Student: The target is a fibronectin type-III domain-containing protein from Caldanaerobacter subterraneus subsp. tengcongensis: MTVPDEPVGFWVESIPGNDHTLLLTWSETKGAKYYEIYLVSDSTYKFIASTDKLEYYVTNLSPNTKYTFALIAVNELGPSNFVTASSTTDRGGHHHHHH

The starting nanobody is: QVQLVETGGGLVQAGGSLRLSCAASGNTSNINPMGWYRQAPGKQRELVAAIYSGGTTIYADSVQGRFTISRDNAKNAVYLQMNSLTPEDTAVYFCNARQLLGGRIPTFNLYWGQGTQVTVSS

Folding the sequences together gives this model.
Amino acid sequence: MTVPDEPVGFWVESIPGNDHTLLLTWSETKGAKYYEIYLVSDSTYKFIASTDKLEYYVTNLSPNTKYTFALIAVNELGPSNFVTASSTTDRGGHHHHHH
Amino acid sequence: QVQLVETGGGLVQAGGSLRLSCAASGNTSNINPMGWYRQAPGKQRELVAAIYSGGTTIYADSVQGRFTISRDNAKNAVYLQMNSLTPEDTAVYFCNARQLLGGRIPTFNLYWGQGTQVTVSS
């Protein structure tokens, strides 16, 4: 038995009409019992959450702002390597105004 | 280097309670999470509970509602309150800590205690 494989299919999506939330998705990873999500900022990694699901909504973000996240899979032997993905939140205010 | 020392194991009758303690010493920077694993004879080691420095907890389904993990960040100590024990909880319980080593591509070190025996008689 080994640590889990690196997660694959890690993707970050903006949510139209929601300028403060990003959706993270990934594929089921061989050997994983759960996953950990980190925010990457200035070469630092800040823990956000752990989950046994294949998706996570990150909330309370700033509008029109690029965010980079890292994901690992974890089992009884330890963590996988990190994988990263990025996206930009939707623009603030444009969903509350008419042309 | 991080050293982990567990205490609190022992023999208890079914339905009883035990409290495990684990203290980390040495270079304890960036330890997250801390937790407990257990290994019964003939079985693989399994996660029991983990706690992150911000208070987020994870429990194995088999212990949910009966066990409570807590953490004292100032002491780098973790505790496992085990209630409503059954013979199936009999195992060696290991304290575990994970340390994030910084850098452009971060890595982890894993640390294990020596283990403490918990025996639940019927």
């Amino acid at each position: 038995m080994t640590v889990p494989d690196e997660p694959v299919g890690f993707w970050v999506e903006s949510i139209p009409g929601n300028d403060h939330t990003l959706l993270l998705t990934w594929s089921e990873t061989k050997g994983a019992k759960y996953y950990e999500i980190y925010l990457v900022s200035d070469s630092t990694y800040k823990f956000i959450a752990s989950t046994d699901k294949l998706e996570y909504y990150v909330t309370n973000l700033s509008p029109n702002t690029k965010y980079t996240f890292a994901l690992i899979a974890v089992n009884e032997l330890g963590p996988s390597n990190f994988v990263t993905a990025s996206s930009t939140t939707d623009r603030g205010g444009h969903h509350h105004h008419h042309h | 280097q991080v050293q982990l020392v567990e205490t609190g194991g022992g023999l208890v009758q079914a339905g009883g309670s035990l409290r495990l303690s684990c203290a980390a010493s040495g270079n304890t920077s960036n330890i997250n999470p801390m937790g407990w694993y257990r290994q019964a004879p003939g079985k693989q080691r399994e996660l029991v509970a983990a706690i992150y420095s911000g208070g987020t907890t994870i429990y194995a389904d088999s212990v949910q509602g009966r066990f409570t993990i807590s953490r004292d960040n100032a002491k780098n100590a973790v505790y496992l309150q085990m209630n409503s024990l059954t013979p199936e909880d009999t195992a060696v319980y290991f304290c575990n800590a994970r340390q994030l080593l910084g850098g452009r591509i971060p890595t982890f070190n894993l640390y294990w205690g020596q283990g403490t025996q918990v025996t639940v008689s019927s």

How does it sit?

Tutor: Numbering sequentially along each chain, CDR3 residues L100, P106 and F108 cover target Y45, I72, P79 and F82. Binder R98 forms a salt bridge with target E36, which also accepts a hydrogen bond from CDR2's Y52. Binder I58 rests on target Y34, and framework Y37 on target E76. Every structure and effect here comes from computation, with nothing measured.

Student: Is I58N with L100F expected to increase affinity?

Tutor: Yes, an increase is expected. In CDR2, N58 keeps the contact with target Y34 and adds a hydrogen bond to S50. In CDR3, leucine reaches only target Y45, whereas phenylalanine meets Y38, Y45, I72 and F82, plausibly suiting this aromatic patch. The pose also shifts, and neither substitution can take sole credit. Both enter the parent sequence, our best so far.

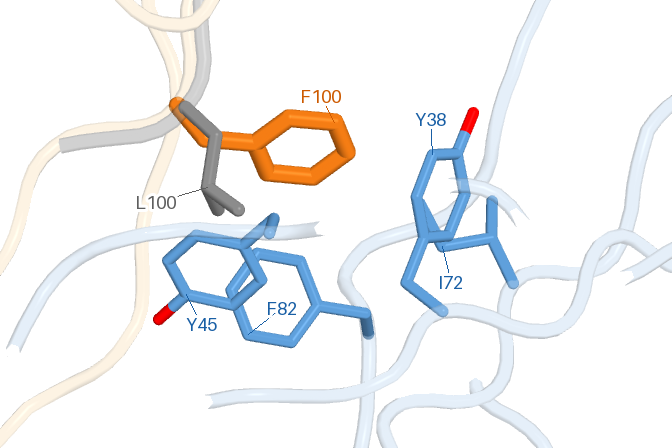
L100F near target Y38, Y45, I72 and F82, with the old binder overlaid on the new pose, the old side chain gray, the new orange and target residues blue. The close-ups each come from a single predicted structure, whose polar contacts are dashed; a bond that most other predictions lack is treated as absent in the text.

Student: Does F100I outperform the parent sequence?

Tutor: No, it is predicted to underperform badly. The candidate has no reliable placement on the target. Isoleucine is hydrophobic too, but its short, branched shape probably cannot span the patch as the ring does.

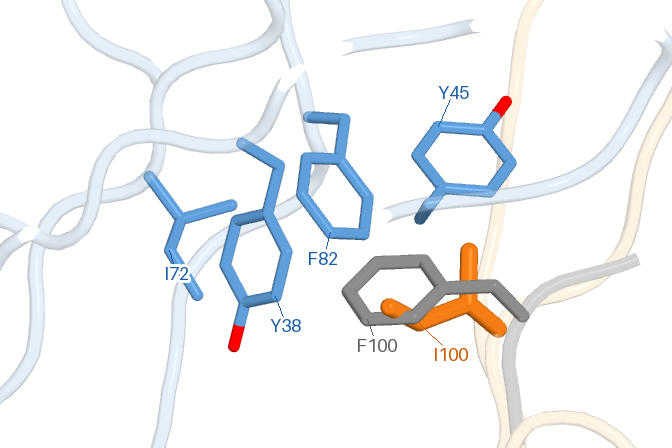
F100I beside target Y38, Y45, I72 and F82.

Student: Is G102Q with P106V bad news for binding?

Tutor: Yes, predicted binding suffers greatly. In the parent's CDR3, G102 grazes target S43 and P106 rests on F82; the candidate's position is uncertain. Replacing glycine and proline could reshape the loop, but their effects cannot be separated.

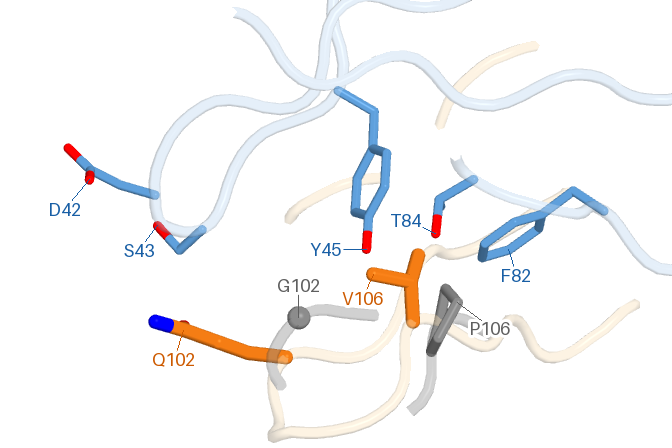
G102Q and P106V near target S43, Y45 and F82.

Student: Does R98L with T107I strengthen or weaken the complex?

Tutor: It weakens the modelled complex sharply. No dependable pose emerges. Besides its salt bridge, the parent's R98 hydrogen-bonds to target Y38 and lies against P79, while T107 only brushes F82. Leucine cannot make those polar bonds, making it the likelier culprit.

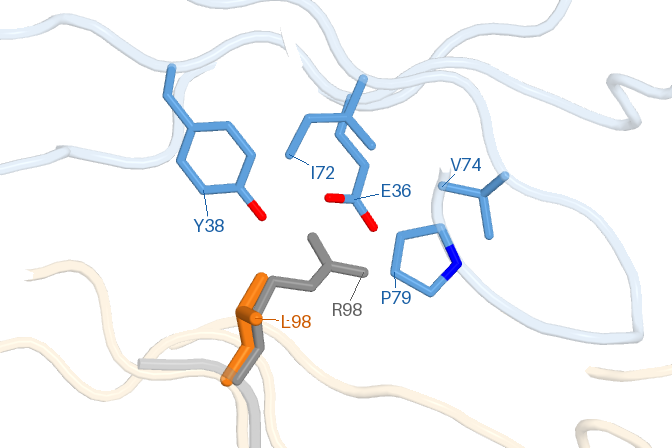
R98L near target E36, Y38 and P79, with the variant overlaid on the earlier pose.

Student: Would you expect N32Q with P106G to loosen the hold?

Tutor: Yes, the predicted hold loosens. CDR1's N32 lies against target Y38, and P106 against F82, but the candidate cannot be placed with confidence. A longer amide or a floppier loop might be responsible.

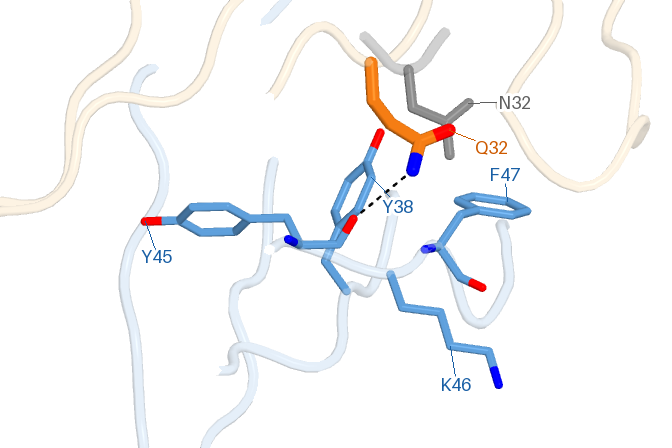
N32Q near target Y38, Y45 and F47.

Student: If I order Y59L with L101P, should it bind better or worse?

Tutor: Neither; predicted binding is about the same. CDR2 position 59 makes no lasting contact either way. P101 sits closer against target Y45 than leucine does, while binder N58 trades its hydrogen bond from target S50 to Y34. Gains and losses seem to cancel, and the parent sequence stays.

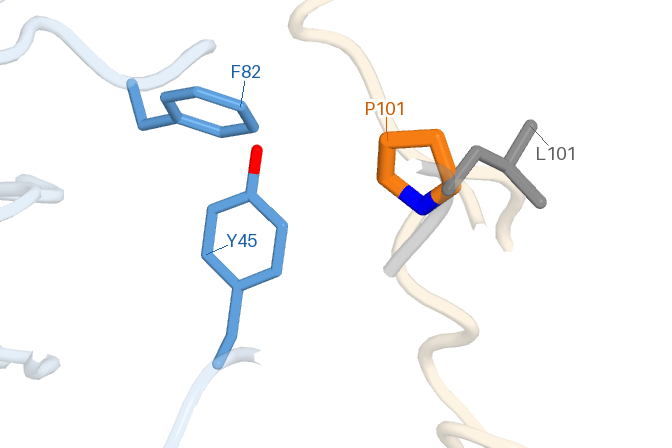
L101P beside target Y45 and F82.

Student: Should Y59D with R98H raise affinity?

Tutor: No, a large decrease is expected. The pose becomes unreliable. Histidine is shorter than arginine and mostly uncharged, so it probably cannot sustain the bridge to target E36. Binder Y59 has no stable contact to lose, though aspartate there could contribute.

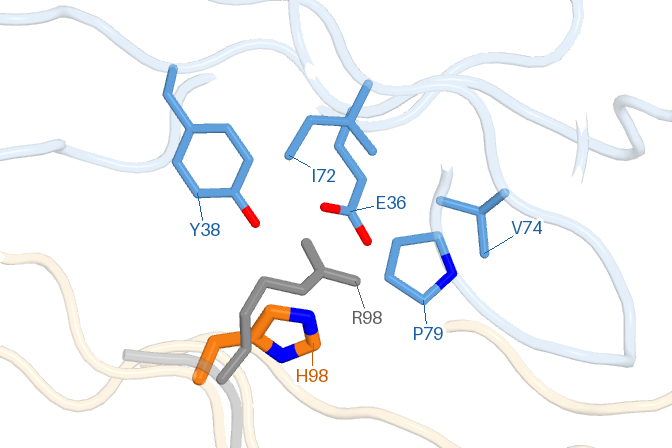
R98H near target E36, Y38 and P79, with the variant overlaid on the earlier pose.

Student: Is it fair to say N58A beats the parent sequence?

Tutor: No, it falls far behind in the predictions. It finds no convincing pose. Alanine offers little surface for target Y34 and no side-chain hydrogen bond for S50, suggesting that asparagine's size and polarity are useful here.

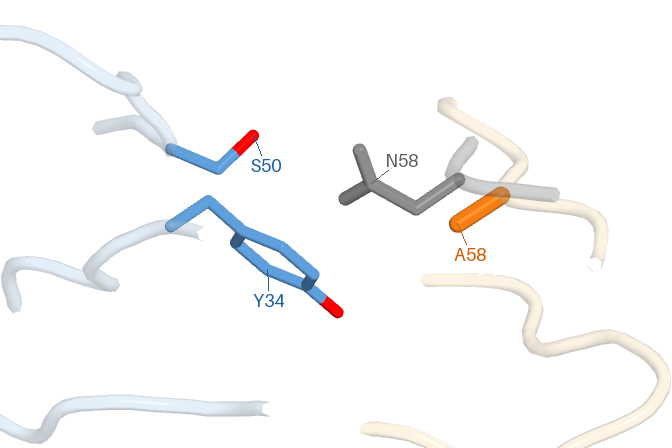
N58A beside target Y34 and S50.

Student: Does R104D with I105P spell trouble?

Tutor: No, good news: predicted binding rises. Neither original CDR3 residue touches the target consistently. Now D104 hydrogen-bonds to target T84, and P105 skims F82, V83 and T84. Binder F108 regains a contact with target I72, although CDR1 contacts and R98's bond to target Y38 drop away. Proline may steady the loop while aspartate tethers it. Both join the parent sequence.

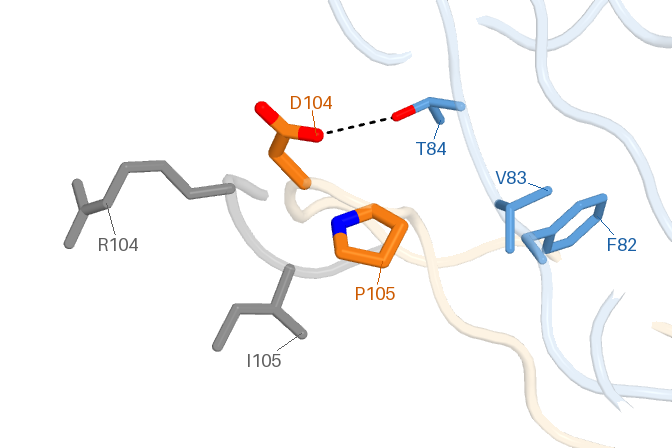
R104D and I105P near target F82, V83 and T84, with the old binder overlaid on the new pose.

Student: Does P105R with P106I make the complex stronger or weaker?

Tutor: Much weaker, by prediction. The parent's P106 lies against target Y45, F82 and T84, with P105 lightly touching nearby. Neither replacement keeps a contact, and D104's bond to target T84 disappears. Losing both prolines probably lets the loop drift away.

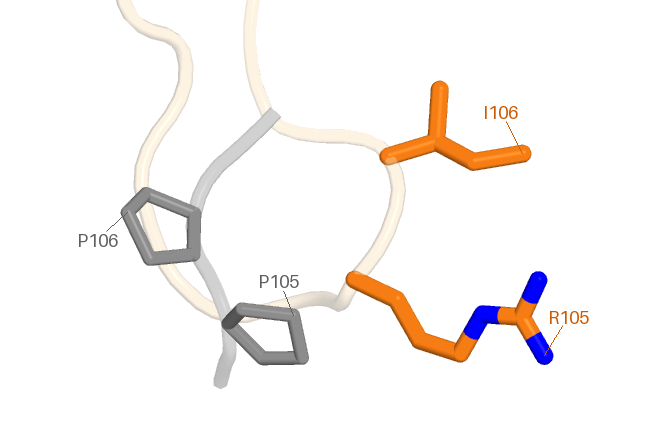
P105R and P106I, with the old binder overlaid on the new pose and no target residue close enough to draw.

Student: Would P106G alone loosen the grip?

Tutor: No, the predicted grip is essentially unchanged. Glycine gives up proline's packing but forms a backbone-to-backbone hydrogen bond with target F82. CDR1 gains bonds to the backbone of target S43 and Y45, while some framework and CDR2 packing goes. That looks like an even trade, and the parent keeps P106.

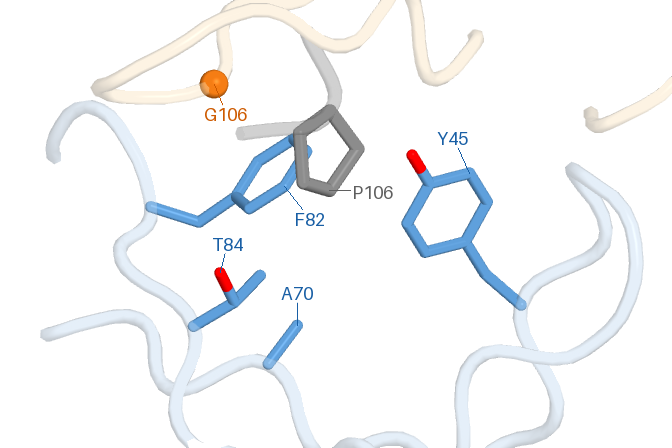
P106G near target Y45, A70, F82 and T84.

Student: Would N58K be a better or worse one to order?

Tutor: Far worse; predicted binding drops steeply. No trustworthy arrangement emerges. Long, charged lysine probably fits poorly where compact asparagine touches target Y34 and bonds to S50.

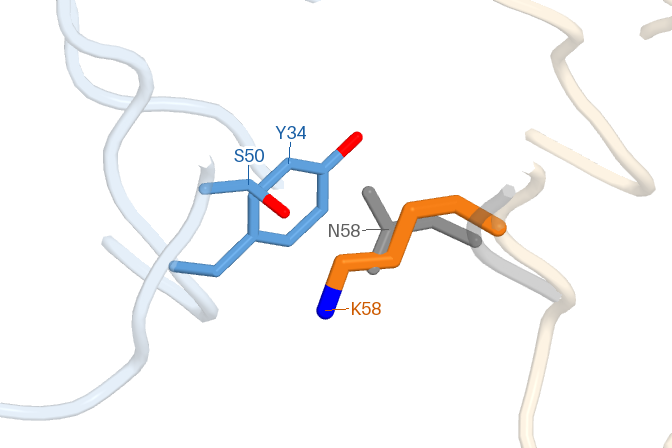
N58K beside target Y34 and S50.

Student: Do you expect higher affinity from N32I with P105T?

Tutor: No, a steep decrease is expected. I32 packs against target Y38 and Y45, where N32 merely brushes Y38 and F47. But T105 leaves the target's F82 to T84 stretch, and D104 loses its bond to T84. The CDR1 gain apparently cannot offset a displaced CDR3.

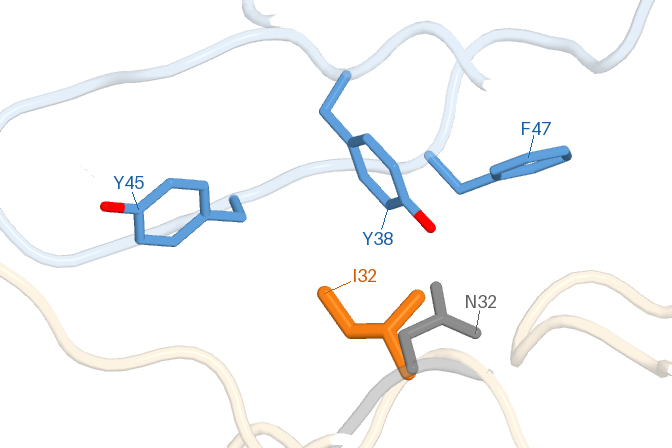
N32I near target Y38, Y45 and F47.

Student: Does N109D outperform the parent sequence?

Tutor: Yes, it is predicted to do better, and joins the parent sequence. Neither residue at this CDR3 position makes a persistent target contact, so the contacts do not explain the gain.

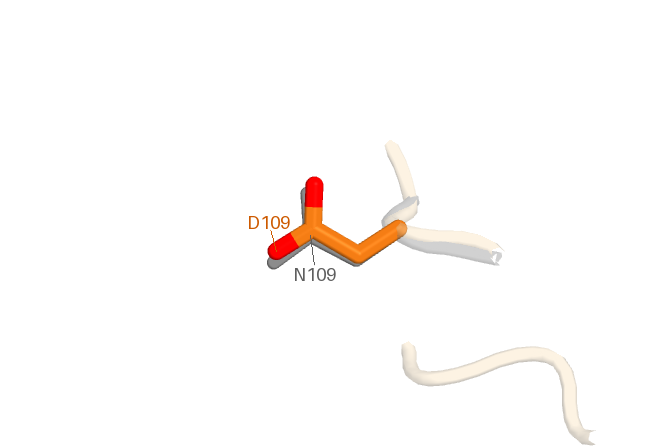
N109D, with no target residue close enough to draw.

Student: Is T57A with P106G bad news?

Tutor: Yes, modelled binding suffers. CDR2 position 57 stays clear of the target. P106 now rests on target Y45, A70 and F82, whereas glycine only grazes N81 and F82, and binder P105 loses its packing too. Glycine is neutral alone in the earlier parent, so the cost may depend on T57A or on this newer background.

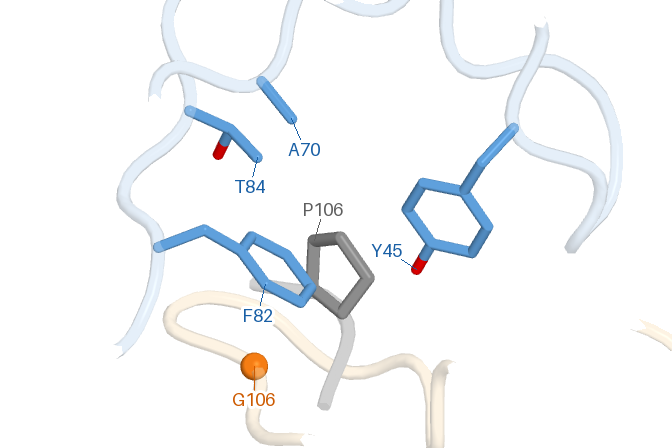
P106G near target Y45, A70, F82 and T84.

Student: Does N32W with P106G strengthen or weaken the complex?

Tutor: It weakens the predicted complex greatly. The binder's placement becomes uncertain. Bulky tryptophan may crowd target Y38 and F47, which N32 only skims, but proline's packing is removed too, so the cause is unresolved.

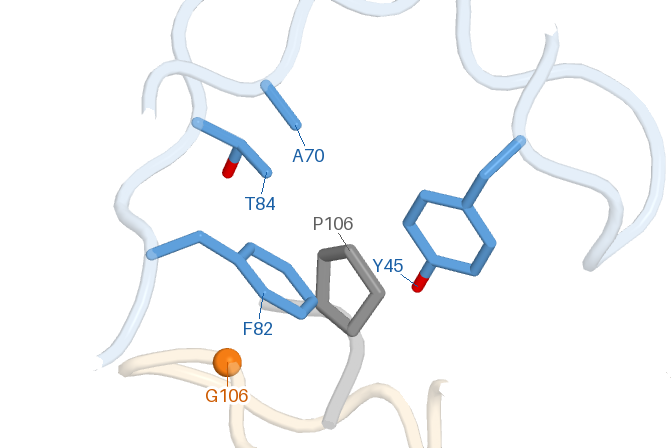
P106G, from the candidate with N32W, near target Y45, A70 and F82.

Student: Would T28V with P106G loosen the hold?

Tutor: Yes, considerably, in the model. CDR1 position 28 has no regular contact before or after. G106 hardly reaches target F82, and hydrogen bonds from binder D104 to target T84 and binder N58 to target S50 vanish, despite gains elsewhere. A looser CDR3 is plausible, but an indirect effect of T28V remains possible.

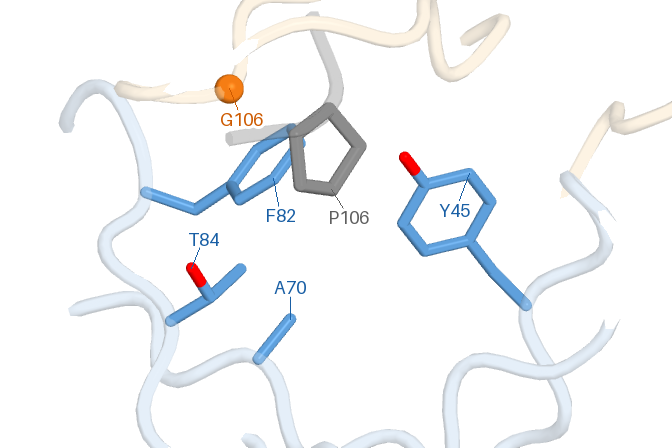
P106G, from the candidate with T28V, near target Y45, A70 and F82.

Student: Which design is best overall?

Tutor: The one carrying I58N, L100F, R104D, I105P and N109D, which is predicted to bind far better than the start, with a confidently modelled interface: QVQLVETGGGLVQAGGSLRLSCAASGNTSNINPMGWYRQAPGKQRELVAAIYSGGTTNYADSVQGRFTISRDNAKNAVYLQMNSLTPEDTAVYFCNARQFLGGDPPTFDLYWGQGTQVTVSS

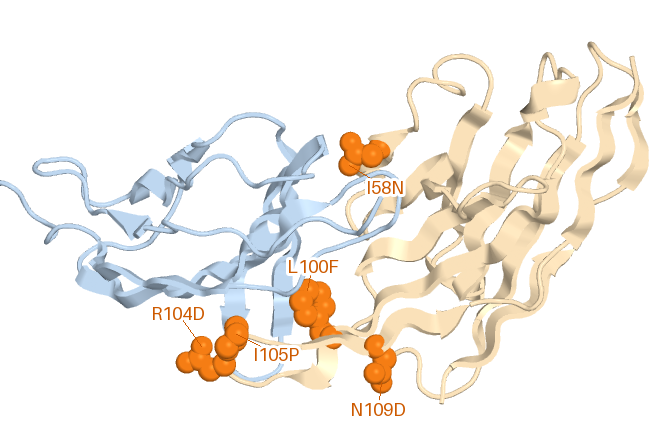
The final complex, with the target pale blue, the binder pale orange and side chains differing from the start as orange spheres.

Student: So what does this target want from a binder?

Tutor: The predictions favor an aromatic ring at binder position 100 against target Y38, Y45 and F82, with F108 covering target I72, P79 and F82. They favor arginine at 98 and tyrosine at 52 engaging target E36, and a compact amide at 58 beside target Y34 and S50. Binder D104 bonds to target T84, prolines 105 and 106 pack around target F82, and aspartate is preferred at 109 for unclear reasons. The framework contributes too, with binder L47 on target Y34 and E76, and binder D61 pairing with target K33, though no candidate tests these.

The predictions argue against isoleucine at 100 and alanine or lysine at 58. Replacing R98, N32 or P105 also fares poorly, though only paired substitutions test them. Glycine at 106 is tolerated alone in one parent, but loses ground in every pairing tried.